Tuning a nanobody against a GerAC-like spore protein

The target was the spore germination GerAC-like C-terminal domain-containing protein from Bacillus taeanensis.

Target sequence: MVKMLKFAGVAAFKDDKLAGFLNEKETQGLNWVIGDVKRRVLTMNSMLKDDKLISIEVIRANTQIEPRLEGDNLSFIIHVEEEGALVDQQSVNHLKAKSKKIVDYLRKVEEKNEELIEEEIKLAMAKVQGDIQADILGFGQALQKKSPEKWNEVKEKWEELFPNIDYEVKVTAKIIKTNLKKGTYQSKD

Starting nanobody, numbered sequentially along the chain: QVQLVESGGGLVQAGGSLRLSCAASGYTSSIYAMGWFRQAPGKEREGVAAMTIKEGRTLYADSVKGRFTISRDKGKNTVYLQMDSLKPEDTATYYCAAARTKEVVAAFEHWGQGTQVTVSS

Modelled complex:
């Protein structure tokens, strides 16, 4: 397991050769999968006020790579669970705490955050499977843990198989803290 | 501690050349790779060139292949970036960086303060 990559400079290896640079978005996507993401700030447009930005500060994120064995088909699901704090909430100043409007707004923010995280992961996957073509994400390790027998069947060809392995991304993002003027809104579970 | 000091930046006309230098000092024996990154105002920092110190293996961004050459001074902890056929889009602050991680990625965690390269038309 690799610590969160805190600097924007990353080059990936294939075997012992430098194979490619990752840009900032690709590195952030890599961090979602293999790193311990903390203190990152995600920015998006406010959905209540045009041309305004809101930010989500990541409090914690957990990622699990789940191999899926369906007959002879091998694929993977990348599960990401993120919890964050909503920052700069002037766009919700006129909403009452506990109102349906606040709950609906926060759910839309969470959904947009899920989309942004998924997009970054897909950018990292495209770079890693397409250009790098080496399993730096730990898919093989996850398979070995779940099914040593299946791993033994594929391990000698894993580098050949990995670039074309199917995957899905499932992100759950929750806002667990807000800085609303009328009090702290907490939306857990 | 690793300290990186860049030099050699400046103003140059399009089509011209510059050579950047990066001197590493401190605990340099554990450096696995060194590289050059650049950042233009309002843009993301991007990798330009990198090399492994022991094996001398190089990597270049597509945008600079054939124009830029990374090299090192054996016996000294200095790497260079020879930049030929410069274009206005190469205008950026150039940072030297070093990585000690020898795992699945080279994470460049040590950075210089940067040197400005400006390419005018």
């Amino acid at each position: 397991m690799v610590k969160m990559l805190k600097f924007a400079g990353v080059a990936a290896f294939k075997d012992d050769k430098l194979a490619g640079f990752l840009n900032e978005k690709e590195t952030q996507g890599l961090n979602w999968v293999i790193g311990d993401v903390k203190r990152r700030v995600l920015t998006m447009n406010s959905m209540l006020k045009d041309d305004k930005l809101i930010s989500i500060e990541v409090i914690r994120a957990n990622t699990q790579i789940e191999p899926r064995l369906e007959g002879d088909n091998l694929s993977f699901i990348i599960h990401v669970e993120e919890e964050g704090a909503l920052v700069d909430q002037q766009s919700v100043n006129h909403l009452k705490a506990k109102s349906k409007k606040i709950v609906d707004y926060l759910r839309k923010v969470e959904e947009k955050n899920e989309e942004l995280i998924e997009e970054e992961i897909k950018l990292a996957m495209a770079k890693v499977q397409g250009d790098i073509q080496a399993d730096i994400l730990g898919f093989g390790q996850a398979l070995q843990k779940k099914s040593p027998e299946k791993w033994n069947e594929v391990k000698e060809k894993w580098e050949e198989l990995f670039p074309n392995i199917d995957y899905e991304v499932k992100v759950t993002a929750k806002i667990i803290k807000t800085n609303l003027k009328k009090g702290t809104y907490q939306s857990k579970d | 501690q690793v300290q990186l000091v860049e030099s050699g930046g400046g103003l140059v006309q399009a089509g011209g050349s510059l050579r950047l230098s990066c001197a590493a000092s401190g605990y340099t024996s554990s450096i696995y790779a060194m590289g050059w990154f650049r950042q233009a105002p309002g843009k993301e920092r991007e990798g330009v060139a990198a090399m492994t110190i022991k094996e001398g293996r190089t990597l270049y961004a597509d945008s600079v292949k054939g124009r830029f050459t990374i090299s090192r001074d054996k016996g000294k902890n200095t790497v260079y970036l020879q930049m030929d056929s410069l274009k206005p889009e190469d205008t950026a602050t150039y940072y030297c960086a070093a990585a000690r991680t020898k795992e699945v990625v080279a994470a460049f965690e040590h950075w210089g303060q940067g040197t400005q390269v400006t390419v005018s038309s």

All structures here were predicted, and each effect was computed by comparing the modelled interfaces, not measured.

The first mutant carried Ala106→Ser and Glu109→Val in the nanobody's CDR3 loop, and gave a large predicted loss. Like the alanine, Ser106 made a backbone hydrogen bond with target Ala11 and lay against target Phe13, while position 109 had no stable contact in either form. A hydroxyl may be poorly suited to those nonpolar neighbours, although the two replacements were not tested separately. The starting design remained the parent, the best design so far and the basis of the next mutant.

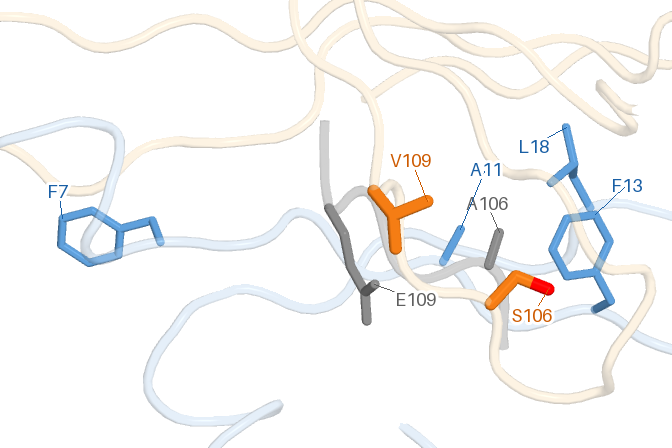
Ala106→Ser and Glu109→Val, with old side chains in gray, new ones in orange, and target Phe7, Ala11, Phe13 and Leu18 in blue. These views use one predicted model apiece and draw its polar contacts as dashes; the text counts only contacts that most of the models share.

With Thr52→Val and Arg57→Lys in CDR2, the predicted effect was negative. Val52 kept the threonine's contact with target Leu18 and added Phe13, and position 57 moved from the like-charged target Lys17 to Asp16. Both changes look harmless. However, binder Glu55 now sat near target Asp16, and repulsion between the two acids may have contributed.

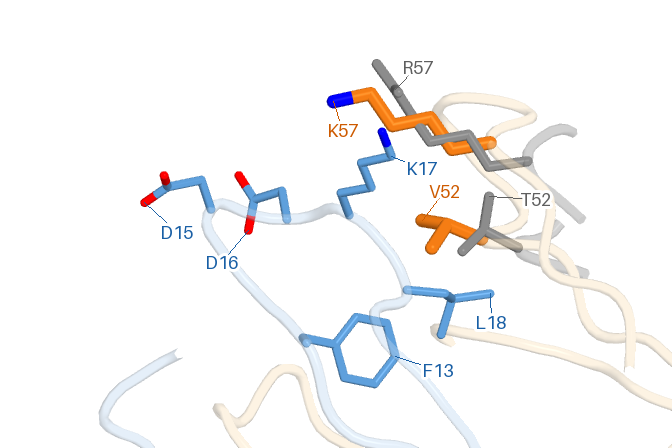
Thr52→Val and Arg57→Lys with target Phe13, Asp16, Lys17 and Leu18.

The CDR2 mutant Leu59→Trp was expected to be a weaker binder than the parent. Leucine had covered target Leu18, Gly20 and Phe21, and tryptophan extended this to Ala19. Some contacts appeared elsewhere, but binder Thr52, Ala106 and Trp111 lost touch with target Leu18, Phe13 and Gly9, respectively. The bulky ring may have been accommodated at their expense.

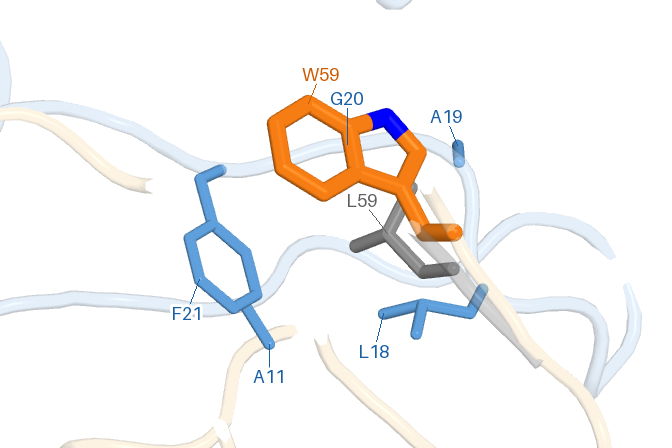
Leu59→Trp with target Leu18, Ala19, Gly20 and Phe21.

Combining Tyr32→Phe in CDR1 with Glu103→Arg and Ala106→Gly in CDR3 produced a predicted loss. Position 32 still met target Phe13, and position 103 only grazed the target before and after. Gly106 retained the backbone bond to target Ala11 but, lacking a side chain, gave up the contact with Phe13. That missing contact is a plausible cause, though not an isolated one.

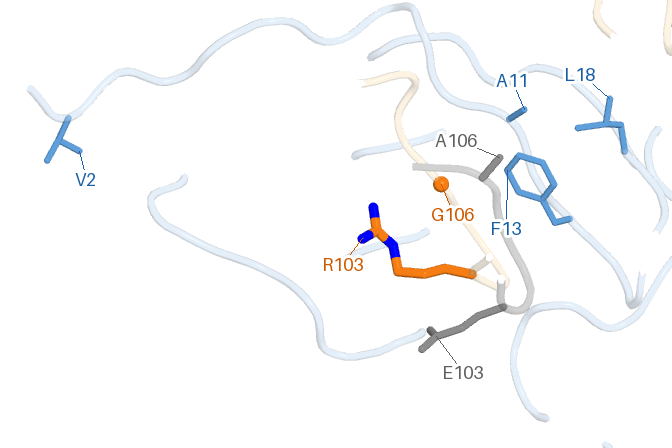
Ala106→Gly and Glu103→Arg with target Val2, Ala11, Phe13 and Leu18.

The single CDR3 replacement Val104→Pro brought a predicted gain. Valine had rested on target Ile136, whereas proline met Ile34 in a target helix, and binder Thr52 picked up a contact with target Phe13. Proline offers a nonpolar surface while restricting the backbone, so it may have held the loop in a suitable shape. This mutant became the parent.

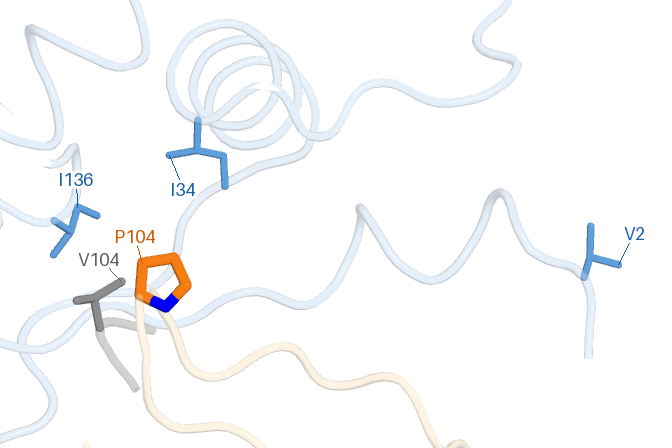
Val104→Pro with target Val2, Ile34 and Ile136.

Leu59→Arg, Pro104→Gly and Ala106→Asp together had a strongly negative predicted effect. The nanobody could not be placed reliably on the target, leaving no new contacts to interpret. In the parent, all three positions touched nonpolar target residues, including Phe21, Ile34 and Phe13. Putting two charges on that surface while loosening the loop is a likely explanation.

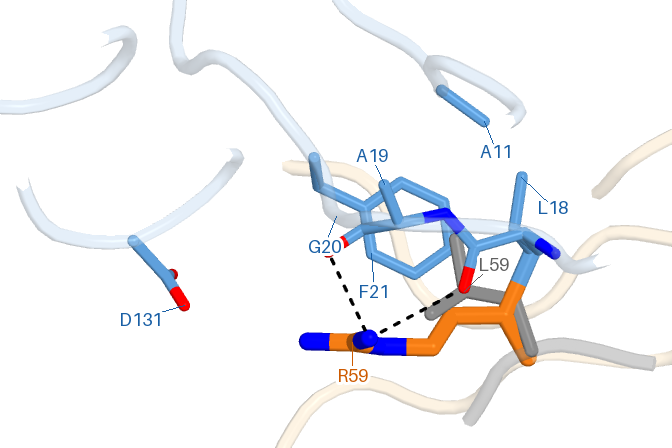
Leu59→Arg with target Leu18, Ala19, Gly20 and Phe21.

Glu109→Trp, near the end of CDR3, resulted in a predicted loss. The glutamate had only brushed target Lys6, while the tryptophan lay against target Leu5 and Phe7, and binder Pro104 also reached target Ile136. These added contacts do not explain the outcome.

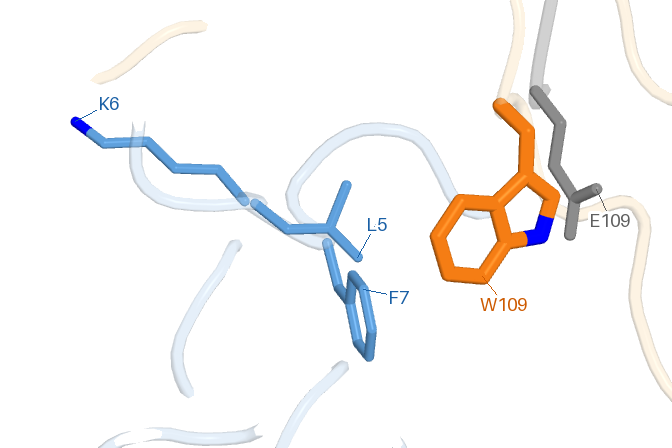
Glu109→Trp with target Leu5, Lys6 and Phe7.

A mutant with Ala50→Met in CDR2 and Lys102→Met and Val105→Phe in CDR3 was expected to be a much weaker binder. Met50 stayed on target Phe21. Met102 kept contact with target Phe13 but could not make the lysine's salt bridge to Asp16. Phe105 held on to target Val10, left Ala12 and spread to Leu30, Ile34 and Ile136, while binder Tyr32 and Thr52 lost their contacts. Either the missing charge pair or the extra bulk could have been responsible.

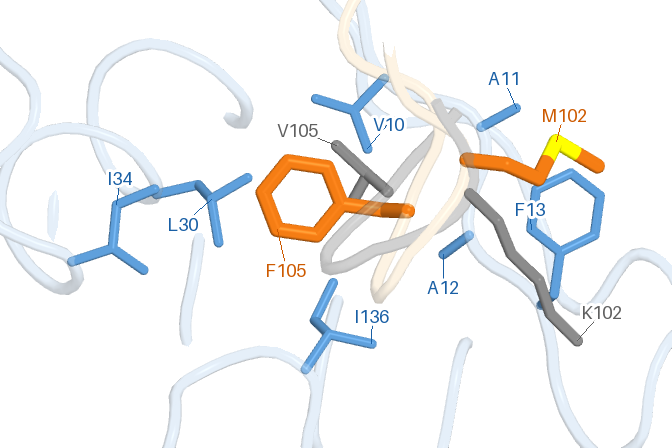
Val105→Phe and Lys102→Met with target Val10, Phe13, Leu30, Ile34 and Ile136.

At two adjacent CDR3 positions, Ala106→Phe and Ala107→Asp gave a large predicted loss. Phe106 preserved the backbone bond to target Ala11 and the contact with Phe13, but no longer nestled against Ala11. Ala107 had hardly reached target Gly9, and the aspartate put a negative charge near target Asp36. The nanobody also shifted on the target, perhaps in response to that repulsion, to crowding by the ring, or to both.

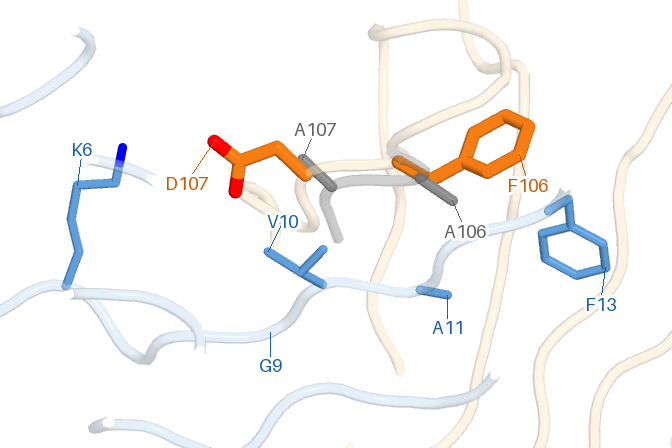
Ala106→Phe and Ala107→Asp with target Gly9, Val10, Ala11 and Phe13.

For Pro104→Asp alone, the predicted effect was negative. Aspartate exchanged the contact with target Ile34 for one with Ile136 and formed a backbone hydrogen bond with target Phe13. The new bond apparently did not compensate for losing proline's rigidity or for placing a charge beside an isoleucine.

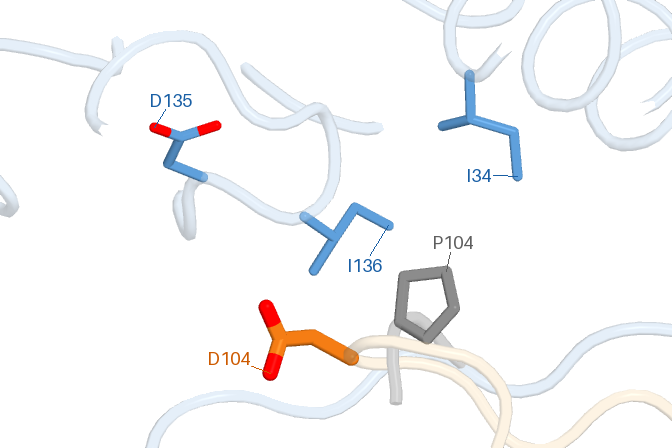
Pro104→Asp with target Ile34, Asp135 and Ile136.

The mutant carrying Ala106→Leu and Ala107→Phe was expected to be a stronger binder. Leu106 kept the backbone bond and the contacts with target Ala11 and Phe13, and also reached Leu18. Phe107 settled against target Val10 and Leu30, where alanine had contributed little. Together they probably covered hydrophobic surface that two methyl groups had left open, though neither can be credited alone.

Nearby contacts rearranged too. Binder Arg57 and Glu103 met target Phe13, and Arg57 bonded to the backbone of target Asp16, while binder Tyr32, Thr52 and Val105 drew back from target Phe13, Leu18 and Val10. Both replacements joined Pro104 in the new parent.

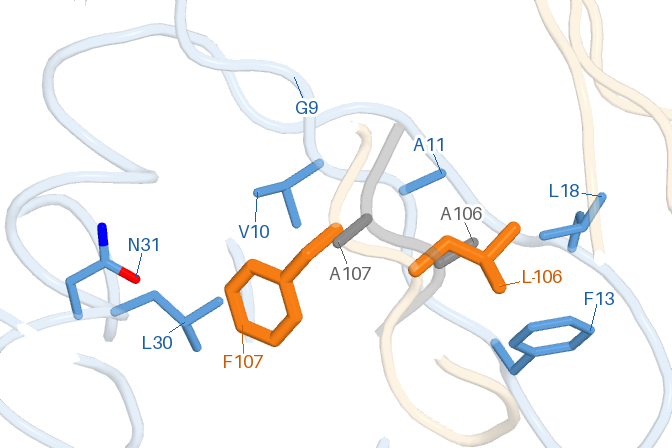
Ala106→Leu and Ala107→Phe with target Val10, Ala11, Phe13, Leu18 and Leu30.

Phe107→Pro with Phe108→Met led to a large predicted loss. Proline only skimmed the target, giving up the ring's hold on target Val10 and Leu30, and binder Leu106 lost target Leu18. Met108 kept the phenylalanine's backbone bond and contact with target Gly9. The reduced hydrophobic coverage is the most visible explanation, but removing the ring at 108 may also have mattered.

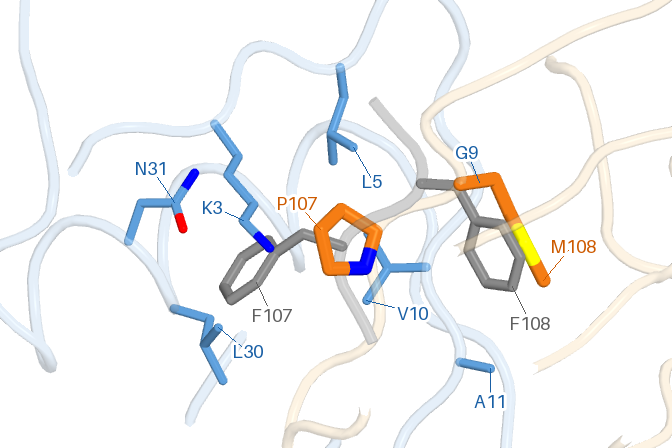
Phe107→Pro and Phe108→Met with target Lys3, Gly9, Val10 and Leu30.

The predicted effect of Tyr32→Phe, Val105→Ile and Phe108→Tyr was strongly negative. Phe32 made firmer contact with target Phe13, Ile105 added target Leu30 to the existing Ile136 contact, and Tyr108 engaged target Gly9 as before. The contacts offer no clear reason for the loss. An extra hydroxyl at 108 or extra bulk at 105 might fit poorly, but that is conjecture.

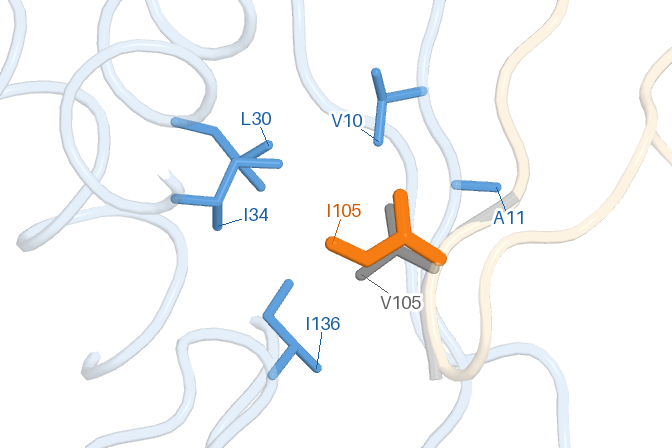
Val105→Ile with target Val10, Leu30, Ile34 and Ile136.

With Glu103→Pro, Pro104→Asn and Leu106→Thr, the nanobody was expected to be a much weaker binder. Pro103 largely let go of target Phe13. Position 104, which in this parent bonded to the backbone of target Phe13 and touched Ile136, kept only the bond. Thr106 retained its backbone bond and the Phe13 contact but no longer covered target Ala11 and Leu18. Since both hydrogen bonds survived, the result suggests that backbone pairing needs support from nonpolar side chains.

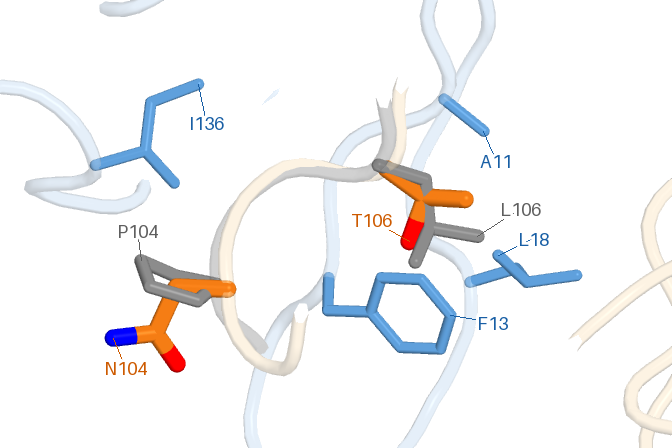
Leu106→Thr and Pro104→Asn with target Ala11, Phe13, Leu18 and Ile136.

Glu55→Ser in CDR2 and Glu103→Arg in CDR3 had a roughly neutral predicted effect. Position 55 made no lasting contact as either residue. Arg103 stayed against target Phe13 and added a hydrogen bond to the backbone of target Asp15, while binder Tyr32 took over from Arg57 in touching Phe13. These changes brought no clear net benefit, and neither replacement was carried into the next mutant.

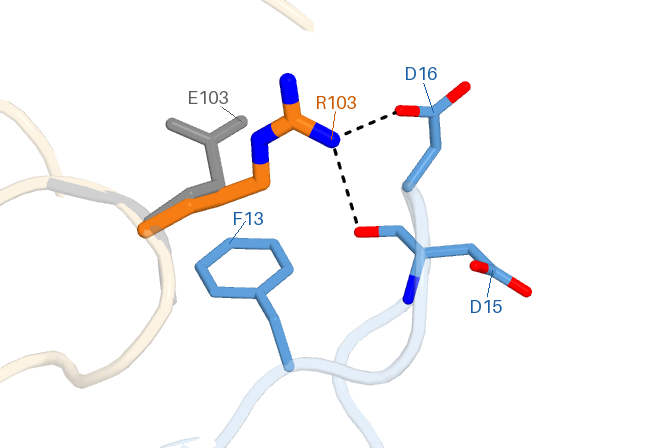
Glu103→Arg with target Phe13, Asp15 and Asp16.

Three CDR3 replacements, Pro104→Leu, Leu106→Tyr and Phe108→Leu, gave a large predicted loss. All three positions lost their backbone bonds, to target Phe13, Ala11 and Gly9 respectively. Leu104 lay against target Leu30 and Ile136, Tyr106 turned to target Val10 and Asn31, and Leu108 made only glancing contact. Binder Val105 took over the bond to Ala11, suggesting that the loop had slipped out of register with the target strand.

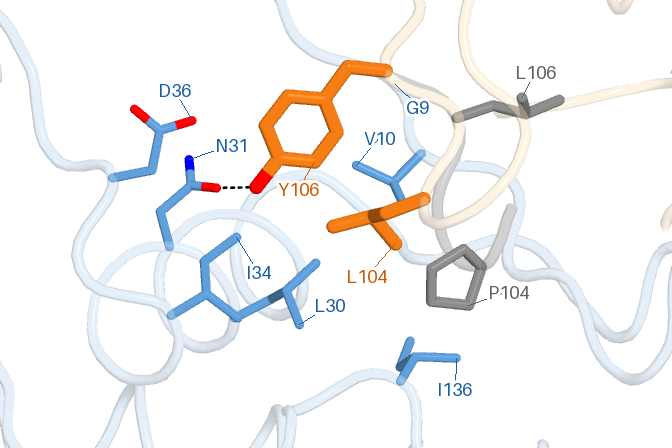
Leu106→Tyr and Pro104→Leu with target Val10, Leu30, Asn31 and Ile136.

For Arg57→Leu with Phe108→Ile, the predicted effect was strongly negative. Leucine could not reproduce the arginine's hydrogen bond to the backbone of target Asp16 and scarcely reached Phe13. Ile108 remained paired with target Gly9, but framework Trp111 lost its contact with that glycine. A branched side chain may cover a glycine less well than a flat ring does, and the missing arginine could share the blame. A new salt bridge from binder Lys102 to target Asp36 did not rescue the mutant.

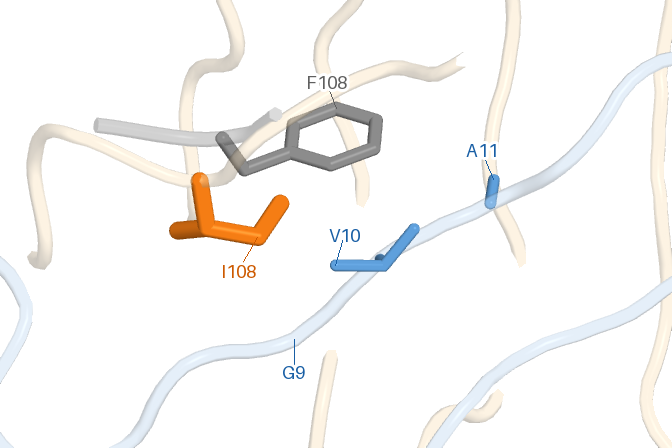
Phe108→Ile with target Gly9, Val10 and Ala11.

Tyr32→His, Ala50→Val and Glu103→Arg, one in each CDR, produced a predicted gain. His32 dropped the tyrosine's faint contact with target Phe13, and Val50 presented a larger nonpolar side chain to target Phe21. Arg103 extended from target Phe13 to Asp15 and Asp16, while binder Arg57 left Phe13 and formed a salt bridge with Asp16. Positive charge should suit this acidic loop, but Arg103 had brought no gain alongside Ser55, so Val50, His32 or the combination may have mattered. All three were kept.

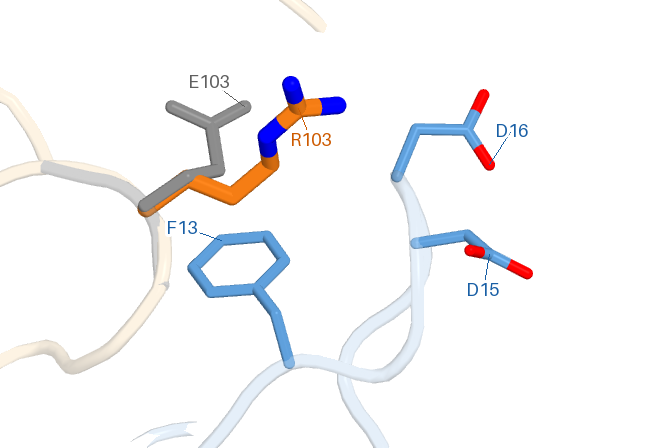
Glu103→Arg with target Phe13, Asp15 and Asp16.

That mutant was the best design overall. It carried Tyr32→His, Ala50→Val, Glu103→Arg, Val104→Pro, Ala106→Leu and Ala107→Phe, had a confidently modelled interface, and was expected to be a much stronger binder than the starting nanobody.

Final sequence: QVQLVESGGGLVQAGGSLRLSCAASGYTSSIHAMGWFRQAPGKEREGVAVMTIKEGRTLYADSVKGRFTISRDKGKNTVYLQMDSLKPEDTATYYCAAARTKRPVLFFEHWGQGTQVTVSS

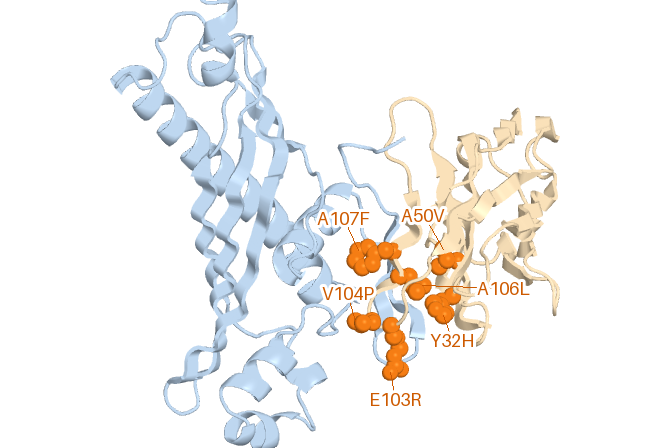
The final complex, with the target in pale blue, the nanobody in pale orange and the side chains that differ from the start as orange spheres.

Against this target, the predictions favor a CDR3 that runs along the strand from Gly9 to Phe13, with binder positions 104, 106 and 108 making backbone bonds to target Phe13, Ala11 and Gly9. The preferred side chains are nonpolar and of particular sizes: proline at 104 and valine at 105 beside target Ile136, leucine at 106 reaching target Leu18, phenylalanine at 107 over target Val10, Leu30 and Ile34, and phenylalanine at 108 on target Gly9. Around this core, binder Phe37, Val50 and Leu59 gather on target Phe21, and binder Trp111 covers target Phe7 and Gly9. Arginines at binder positions 57 and 103 appear to suit the target's acidic Asp15 and Asp16.

The predictions argue most directly against tryptophan at binder positions 59 or 109 and aspartate at 104, each tested alone. Mutants with several replacements also caution against glycine, polar or aromatic residues at 106, aspartate or proline at 107, larger residues at 105, and replacing Phe108. Overall, they favor keeping the backbone pairing in register, fitting hydrophobic side chains closely around it, and keeping charge off the nonpolar core.